Target, CENP-V/GFA domain-containing protein: MNIADSKFHGSCLCGAIHYEVDEIQHEMSHCHCSMCRKFHGAAYATFGEARAEQFRWLSGEELLKSYIAKNGTVRQFCSQCGSSLTFHAPGGTDGFVVFTLGTLDSEIDQRPDAHIYIGSKAGWSDIHDDLPQFWESRDSQRVK

Starting binder: HLSPAEEKELRQLERELAFLKRRLDRLNRRLNEAIARYKKTGSIKYAKEIASLQRRIARVQKNIAEVEEEIAAI

Predicted complex (target, then binder):
């Protein structure tokens, strides 16, 4: 099987929501920001990106619920099982859908390429890879 | 001539450099698109986007210079 010839599919934990991605962008980050840690209950959240016109809901879109943070960021999740599915930052992620890599069911050859928001990394979590690290966004000061 | 530790450091820096250059290219394309839309529409929305992209590009360029300097020091 050649993964490059197929569209990519993902779903929430309960299976009620399915999405499809035609092409996954090169940018694939581990985000250590405090909001991602709290929203996901985890050391960090891992995201992939797709152009908005290359992402679509296949089923269960009516079950999506949104949380809008004070800074205007929007996180969509399944109202039945709680799976976090997408992230949106007005002005920062316009034209793209940022989706949770952990909900992707398809195999991929791509791998995460950066750690972001290291300034709020959980103190109990250690990084053991050699990926580039940034204090804030990908466009922020690099960690030396 | 380089030690195994120096070779590993160099490969990490080269990975960082490739990452930063790809980011710079993407930001430059977005900047060109925003400029074109501003010229067509005159909308303050695109003027604000241009200013934001210029600041982000400047930071990425600084990161590139830092990595290049570190590579040269090996």
């Amino acid at each position: 099987m050649n993964i490059a010839d197929s569209k990519f599919h993902g779903s929430c934990l309960c299976g009620a929501i399915h999405y499809e991605v035609d092409e996954i962008q090169h940018e694939m980050s581990h985000c250590h920001c405090s909001m991602c840690r709290k929203f996901h209950g985890a050391a960090y959240a891992t995201f992939g990106e797709a152009r908005a016109e290359q992402f679509r809901w296949l089923s269960g879109e009516e079950l999506l619920k949104s949380y809008i943070a004070k800074n205007g960021t929007v996180r969509q999740f399944c109202s039945q099982c709680g799976s976090s599915l997408t992230f949106h930052a007005p002005g920062g992620t316009d034209g793209f859908v940022v989706f949770t890599l952990g909900t992707l069911d398809s195999e991929i050859d791509q791998r995460p390429d950066a750690h972001i928001y290291i300034g709020s990394k959980a103190g109990w979590s250690d990084i053991h890879d050699d990926l580039p690290q940034f204090w804030e966004s990908r466009d922020s000061q690099r960690v030396k | 001539h380089l030690s195994p530790a120096e070779e590993k450091e160099l490969r990490q820096l080269e990975r960082e450099l490739a990452f930063l250059k790809r980011r710079l290219d993407r930001l430059n394309r977005r900047l060109n698109e925003a400029i074109a839309r501003y010229k067509k529409t005159g909308s303050i929305k695109y003027a604000k986007e241009i200013a934001s992209l210029q600041r982000r590009i400047a930071r990425v360029q600084k990161n590139i210079a830092e990595v290049e300097e570190e590579i040269a020091a090996i």

All structures and binding effects described here were computed, not measured.

## Candidate 1: R26E

In the starting binder, the first parent, R26 on helix 1 formed salt bridges with target E27 and E49 and lay against target F96. R26E was predicted to underperform the parent. The replacement probably turned attraction to an acidic patch into repulsion.

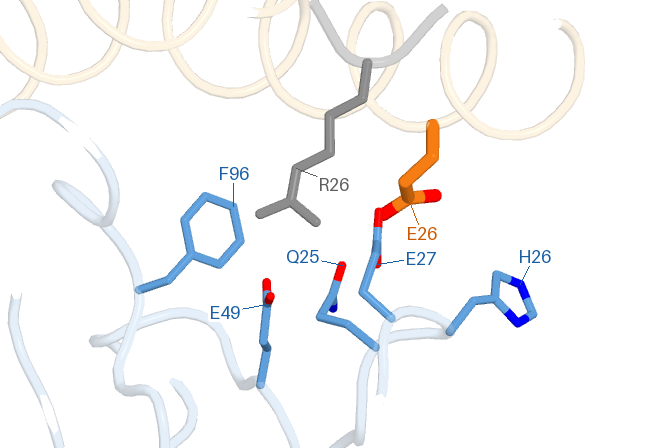
R26E, with the old side chain gray, the new one orange and target Q25, H26, E27, E49 and F96 blue. In every panel, a dashed line is a polar contact in that particular model; only those that persist from model to model count as bonds in the text.

## Candidate 2: E70Q

Binder E70, on helix 2, made a salt bridge with target R142. For E70Q, predicted binding was much lower. Glutamine is close to glutamate in size, which suggested that the negative charge was what mattered.

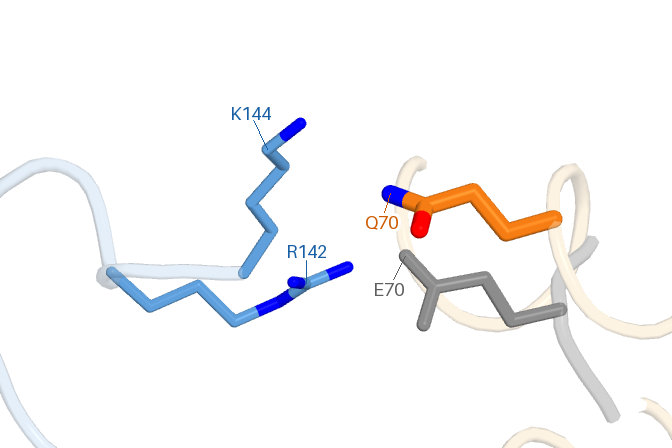
E70Q beside target R142 and K144.

## Candidate 3: R56H

Binder R56, on helix 2, rested against target D139 and paired with its charge. The R56H variant was computed to be strongly detrimental. Histidine, shorter and mostly neutral, probably could not maintain the salt bridge.

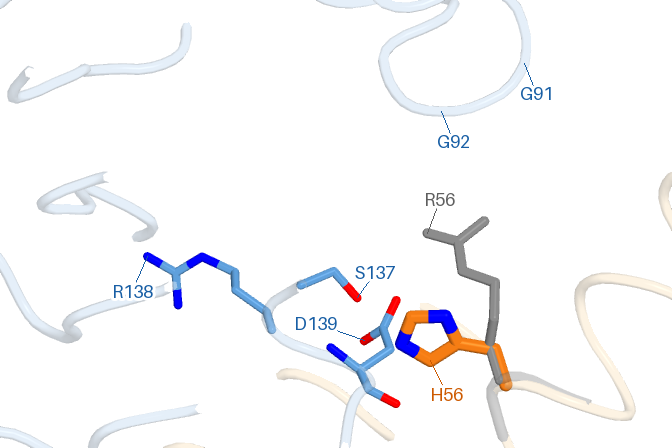
R56H overlaid on the parent's pose, near target G92, R138 and D139.

## Candidate 4: E70R

This replacement reversed the charge of binder E70, a salt-bridge partner of target R142. E70R fell far behind the parent in the predictions. Arginine likely removed the attraction and set like charges side by side.

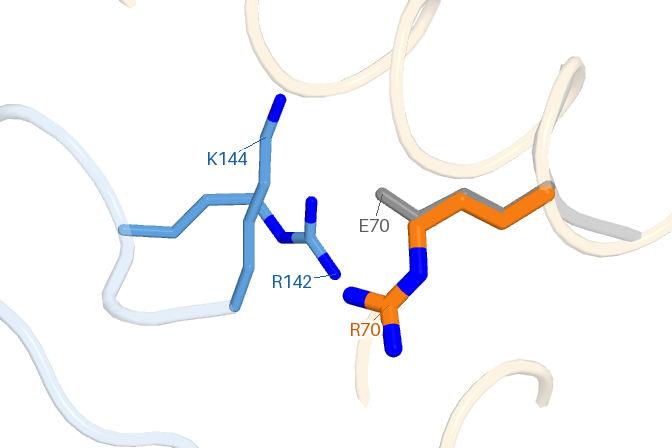
E70R overlaid on the parent's pose, with target R142 and K144.

## Candidate 5: E16Q

Binder E16, on helix 1, touched target P132 and formed a salt bridge with target R142. For E16Q, predicted binding held steady, and the parent was retained. Glutamine kept the proline contact and hydrogen-bonded to the arginine, apparently an adequate substitute for the ion pair.

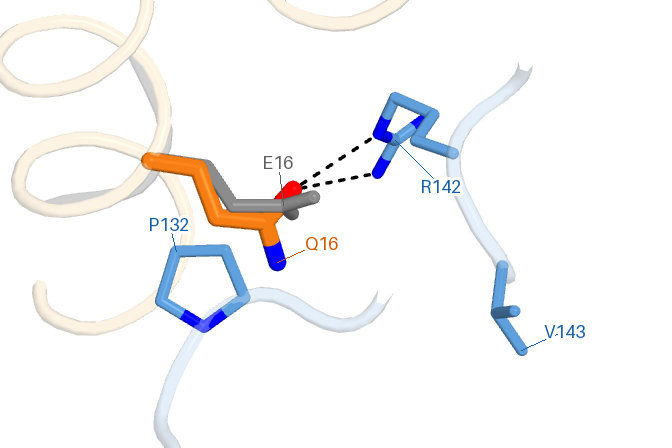
E16Q with target P132, R142 and V143.

## Candidate 6: E70W

An aromatic side chain took the place of binder E70, which paired with target R142. The computed verdict on E70W was severely detrimental. Bulk may have contributed, but the simplest explanation for all three replacements at this position was the missing carboxylate.

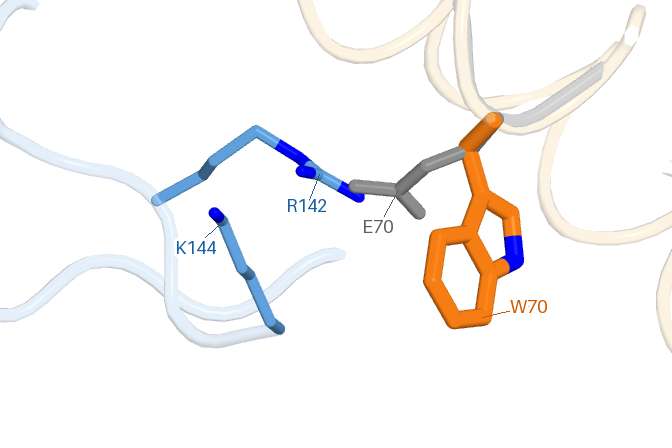
E70W overlaid on the parent's pose, beside target R142 and K144.

## Candidate 7: R26M

Methionine replaced binder R26, which bridged target E27 and E49 and contacted target F96. R26M was predicted to trail the parent. Together with R26E, this suggested that the site needed a positive charge, and that a long hydrophobic chain was not enough.

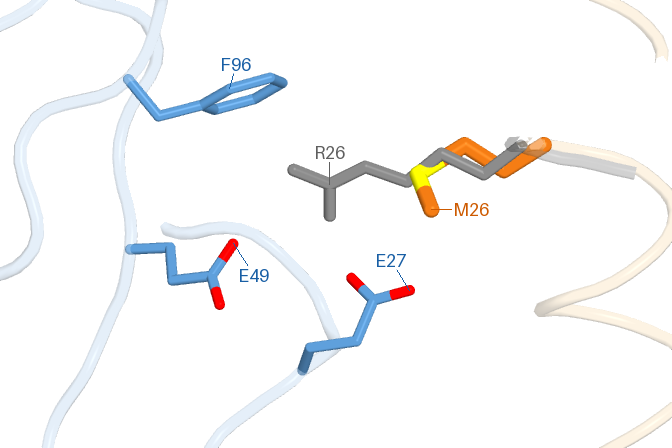
R26M with target E27, E49 and F96.

## Candidate 8: R22N

Binder R22, on helix 1, leaned against target H26. For R22N, modelled binding was lower. Asparagine may have been too short to reach the histidine ring.

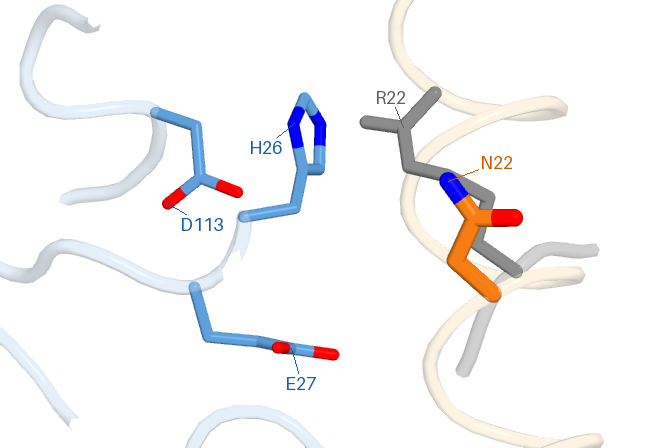
R22N near target H26, E27 and D113.

## Candidate 9: L27R

Binder L27, on helix 1, only grazed target D139. The L27R variant was predicted to be highly detrimental, despite the nearby acid. So slight a contact did not explain the result, though arginine may have disturbed packing between the binder's helices.

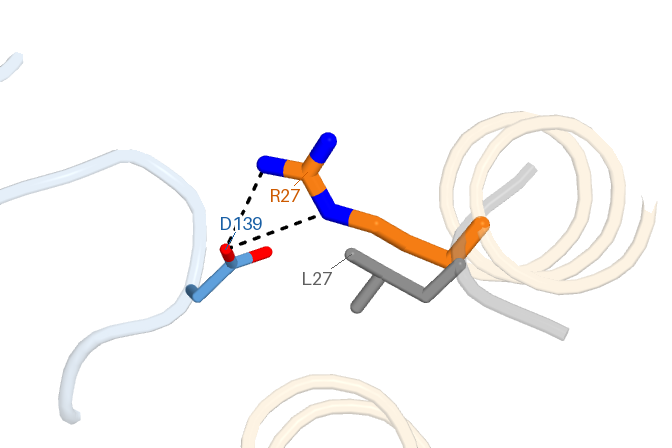
L27R beside target D139.

## Candidate 10: Q12N

Binder Q12, on helix 1, sat against target D130. Q12N was computed to underperform the parent, which remained the starting binder. Asparagine carries the same amide on a chain one carbon shorter, so reach probably mattered.

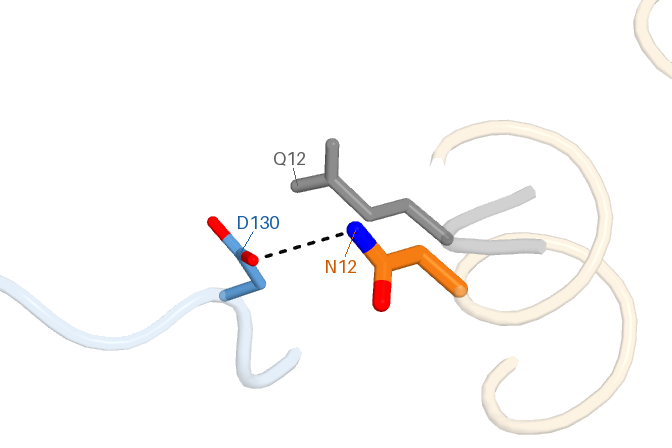
Q12N beside target D130.

## Candidate 11: R59K

Binder R59, on helix 2, lay along target S140 and Q141. For R59K, predicted binding was higher, and this candidate became the parent.

Lysine contacted target D139 instead. Elsewhere, binder R23 gained a salt bridge with target E27, binder R26 met target H26, and binder R30 hydrogen-bonded to target Q25, while binder E16 and F19 lost some packing. Since the charge was unchanged, the benefit may have come from a slimmer side chain letting the interface settle differently.

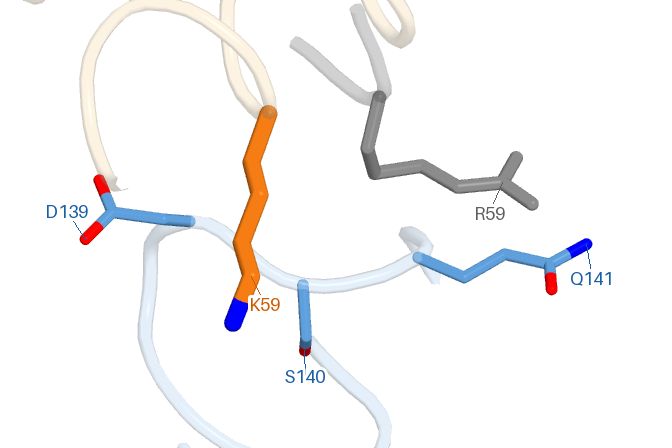
R59K with target D139, S140 and Q141.

## Candidate 12: K59M

In the new parent, binder K59 touched target D139. K59M was predicted to outperform that parent and was carried forward.

The pose shifted, and methionine lay against target S140 and Q141. Binder Q12, E16 and F19 picked up contacts with target D130, P132 and A114, respectively. Binder R26 left target H26, and binder R30 lost its polar links to target Q25 and E27. Position 59 apparently needed a slender, flexible chain for packing more than it needed a charge.

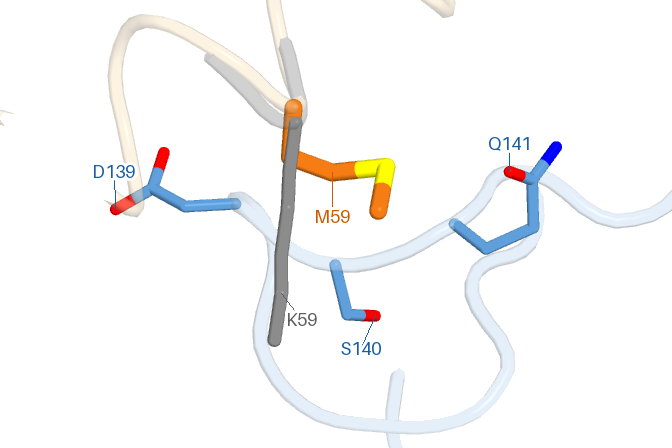
K59M with the old binder overlaid on the new pose, near target D139, S140 and Q141.

## Candidate 13: F19M

Binder F19, on helix 1, contacted target D113, A114, P132, F134 and R138. The F19M variant was computed to be strongly beneficial and became the parent.

Methionine touched only target P132 and F134. Binder Q12 gained a hydrogen bond to target D130, binder R30 gained one to the backbone of target D94, and binder R23 packed against target E27. Some contacts with target Q141 and R142 were lost. A flexible chain may have fitted the hydrophobic patch better than a rigid ring that also pressed on charged neighbours.

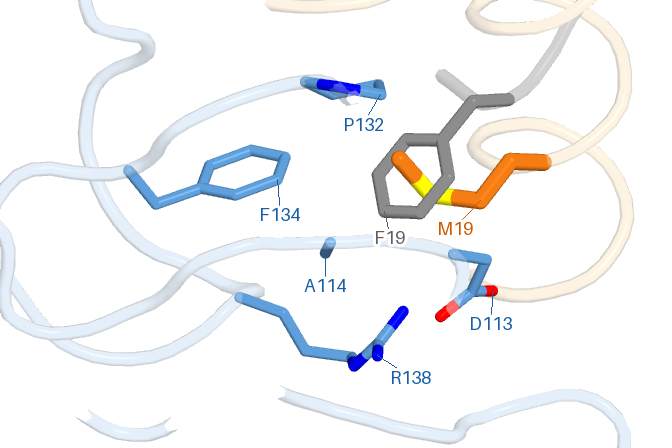
F19M among target D113, A114, P132, F134 and R138.

## Candidate 14: E16K

Binder E16 still contacted target P132 and paired with target R142. For E16K, predicted binding dropped sharply. Neutral glutamine had been tolerated in an earlier parent, so the likely problem was a positive group that repelled the arginine and could not accept its hydrogen bond.

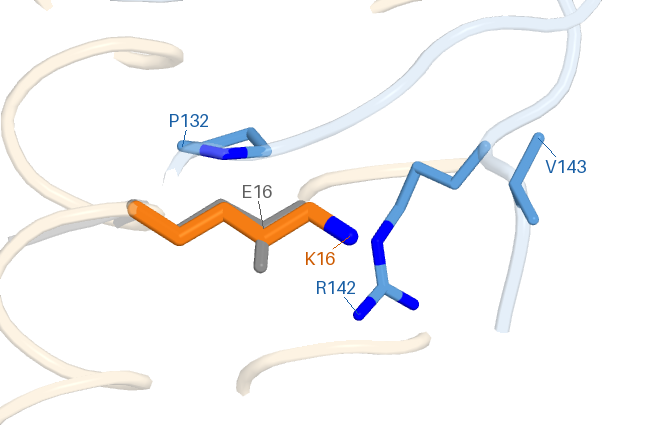
E16K overlaid on the parent's pose, with target P132, R142 and V143.

## Candidate 15: N63Y

Binder N63, on helix 2, hydrogen-bonded to the backbone of target S140 and rested against target R142. N63Y was modelled as very detrimental. Tyrosine was probably too large for this close approach and unable to reproduce the backbone bond.

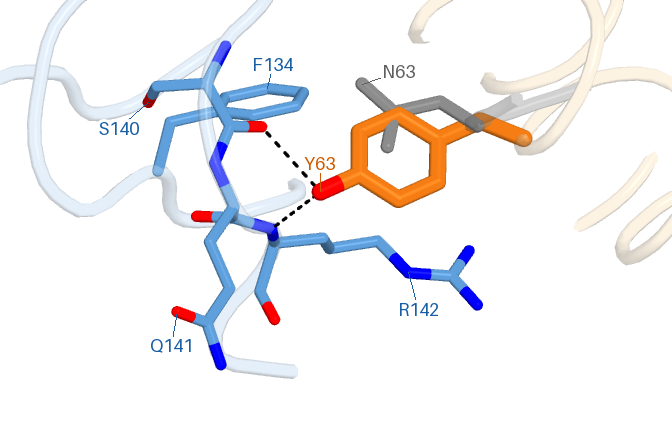
N63Y near target F134, S140, Q141 and R142.

## Candidate 16: L13Y

Binder L13, on helix 1, made only glancing contact with target R142. L13Y was predicted to match the parent and was not kept. Tyrosine likewise just brushed the arginine, suggesting a peripheral position with room to spare.

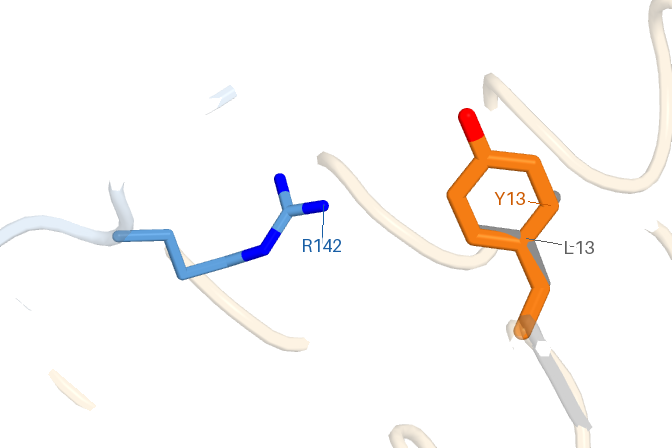
L13Y beside target R142.

## Candidate 17: Q12F

In this parent, binder Q12 both touched and hydrogen-bonded to target D130. For Q12F, predicted binding was about the same, and glutamine stayed. Phenylalanine kept the packing without the hydrogen bond, while binder R15 and N63 gained hydrogen bonds to the backbones of target D130 and R142, respectively. These may have offset the loss, and the contrast with Q12N suggested that reach counted for more than the amide.

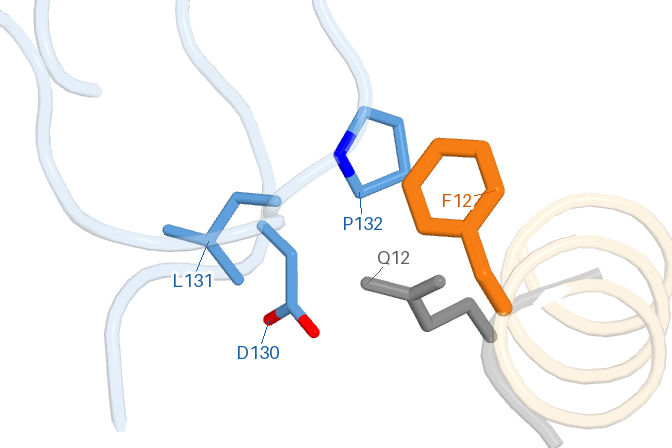
Q12F with target D130, L131 and P132.

## The best design and what the predictions favored

The best design carried F19M/R59M relative to the starting binder and was predicted to bind far better, with a confidently modelled interface.

Final binder: HLSPAEEKELRQLERELAMLKRRLDRLNRRLNEAIARYKKTGSIKYAKEIASLQRRIAMVQKNIAEVEEEIAAI

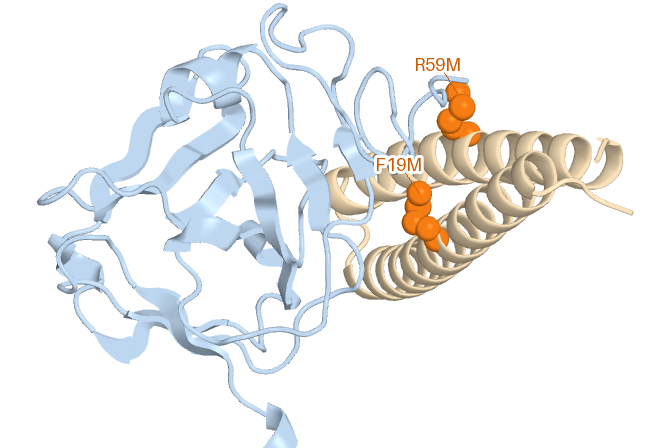
The final complex, with the target pale blue, the binder pale orange and the side chains that differ from the start as orange spheres.

The predictions favored a binder that complemented the target's charges around a small hydrophobic patch. Binder R26 served target E27 and E49, and binder R56 served target D139. Binder R15 and R23 also formed salt bridges, although neither was varied. Opposite target R142, the binder did best with an acid at position 70 and either glutamate or glutamine at 16.

For packing, methionine was preferred at binder position 19, against target P132 and F134, and at 59, against target D139 and S140. Binder N63 supplied a compact amide for the backbone of target S140, while binder positions 12 and 22 appeared to need enough length to reach target D130 and H26.

The predictions argued against removing or reversing the binder's charges at 26 and 70, and against histidine at 56, a positive charge at 16 or 27, shortening to asparagine at 12 or 22, and a bulky ring at 19 or 63.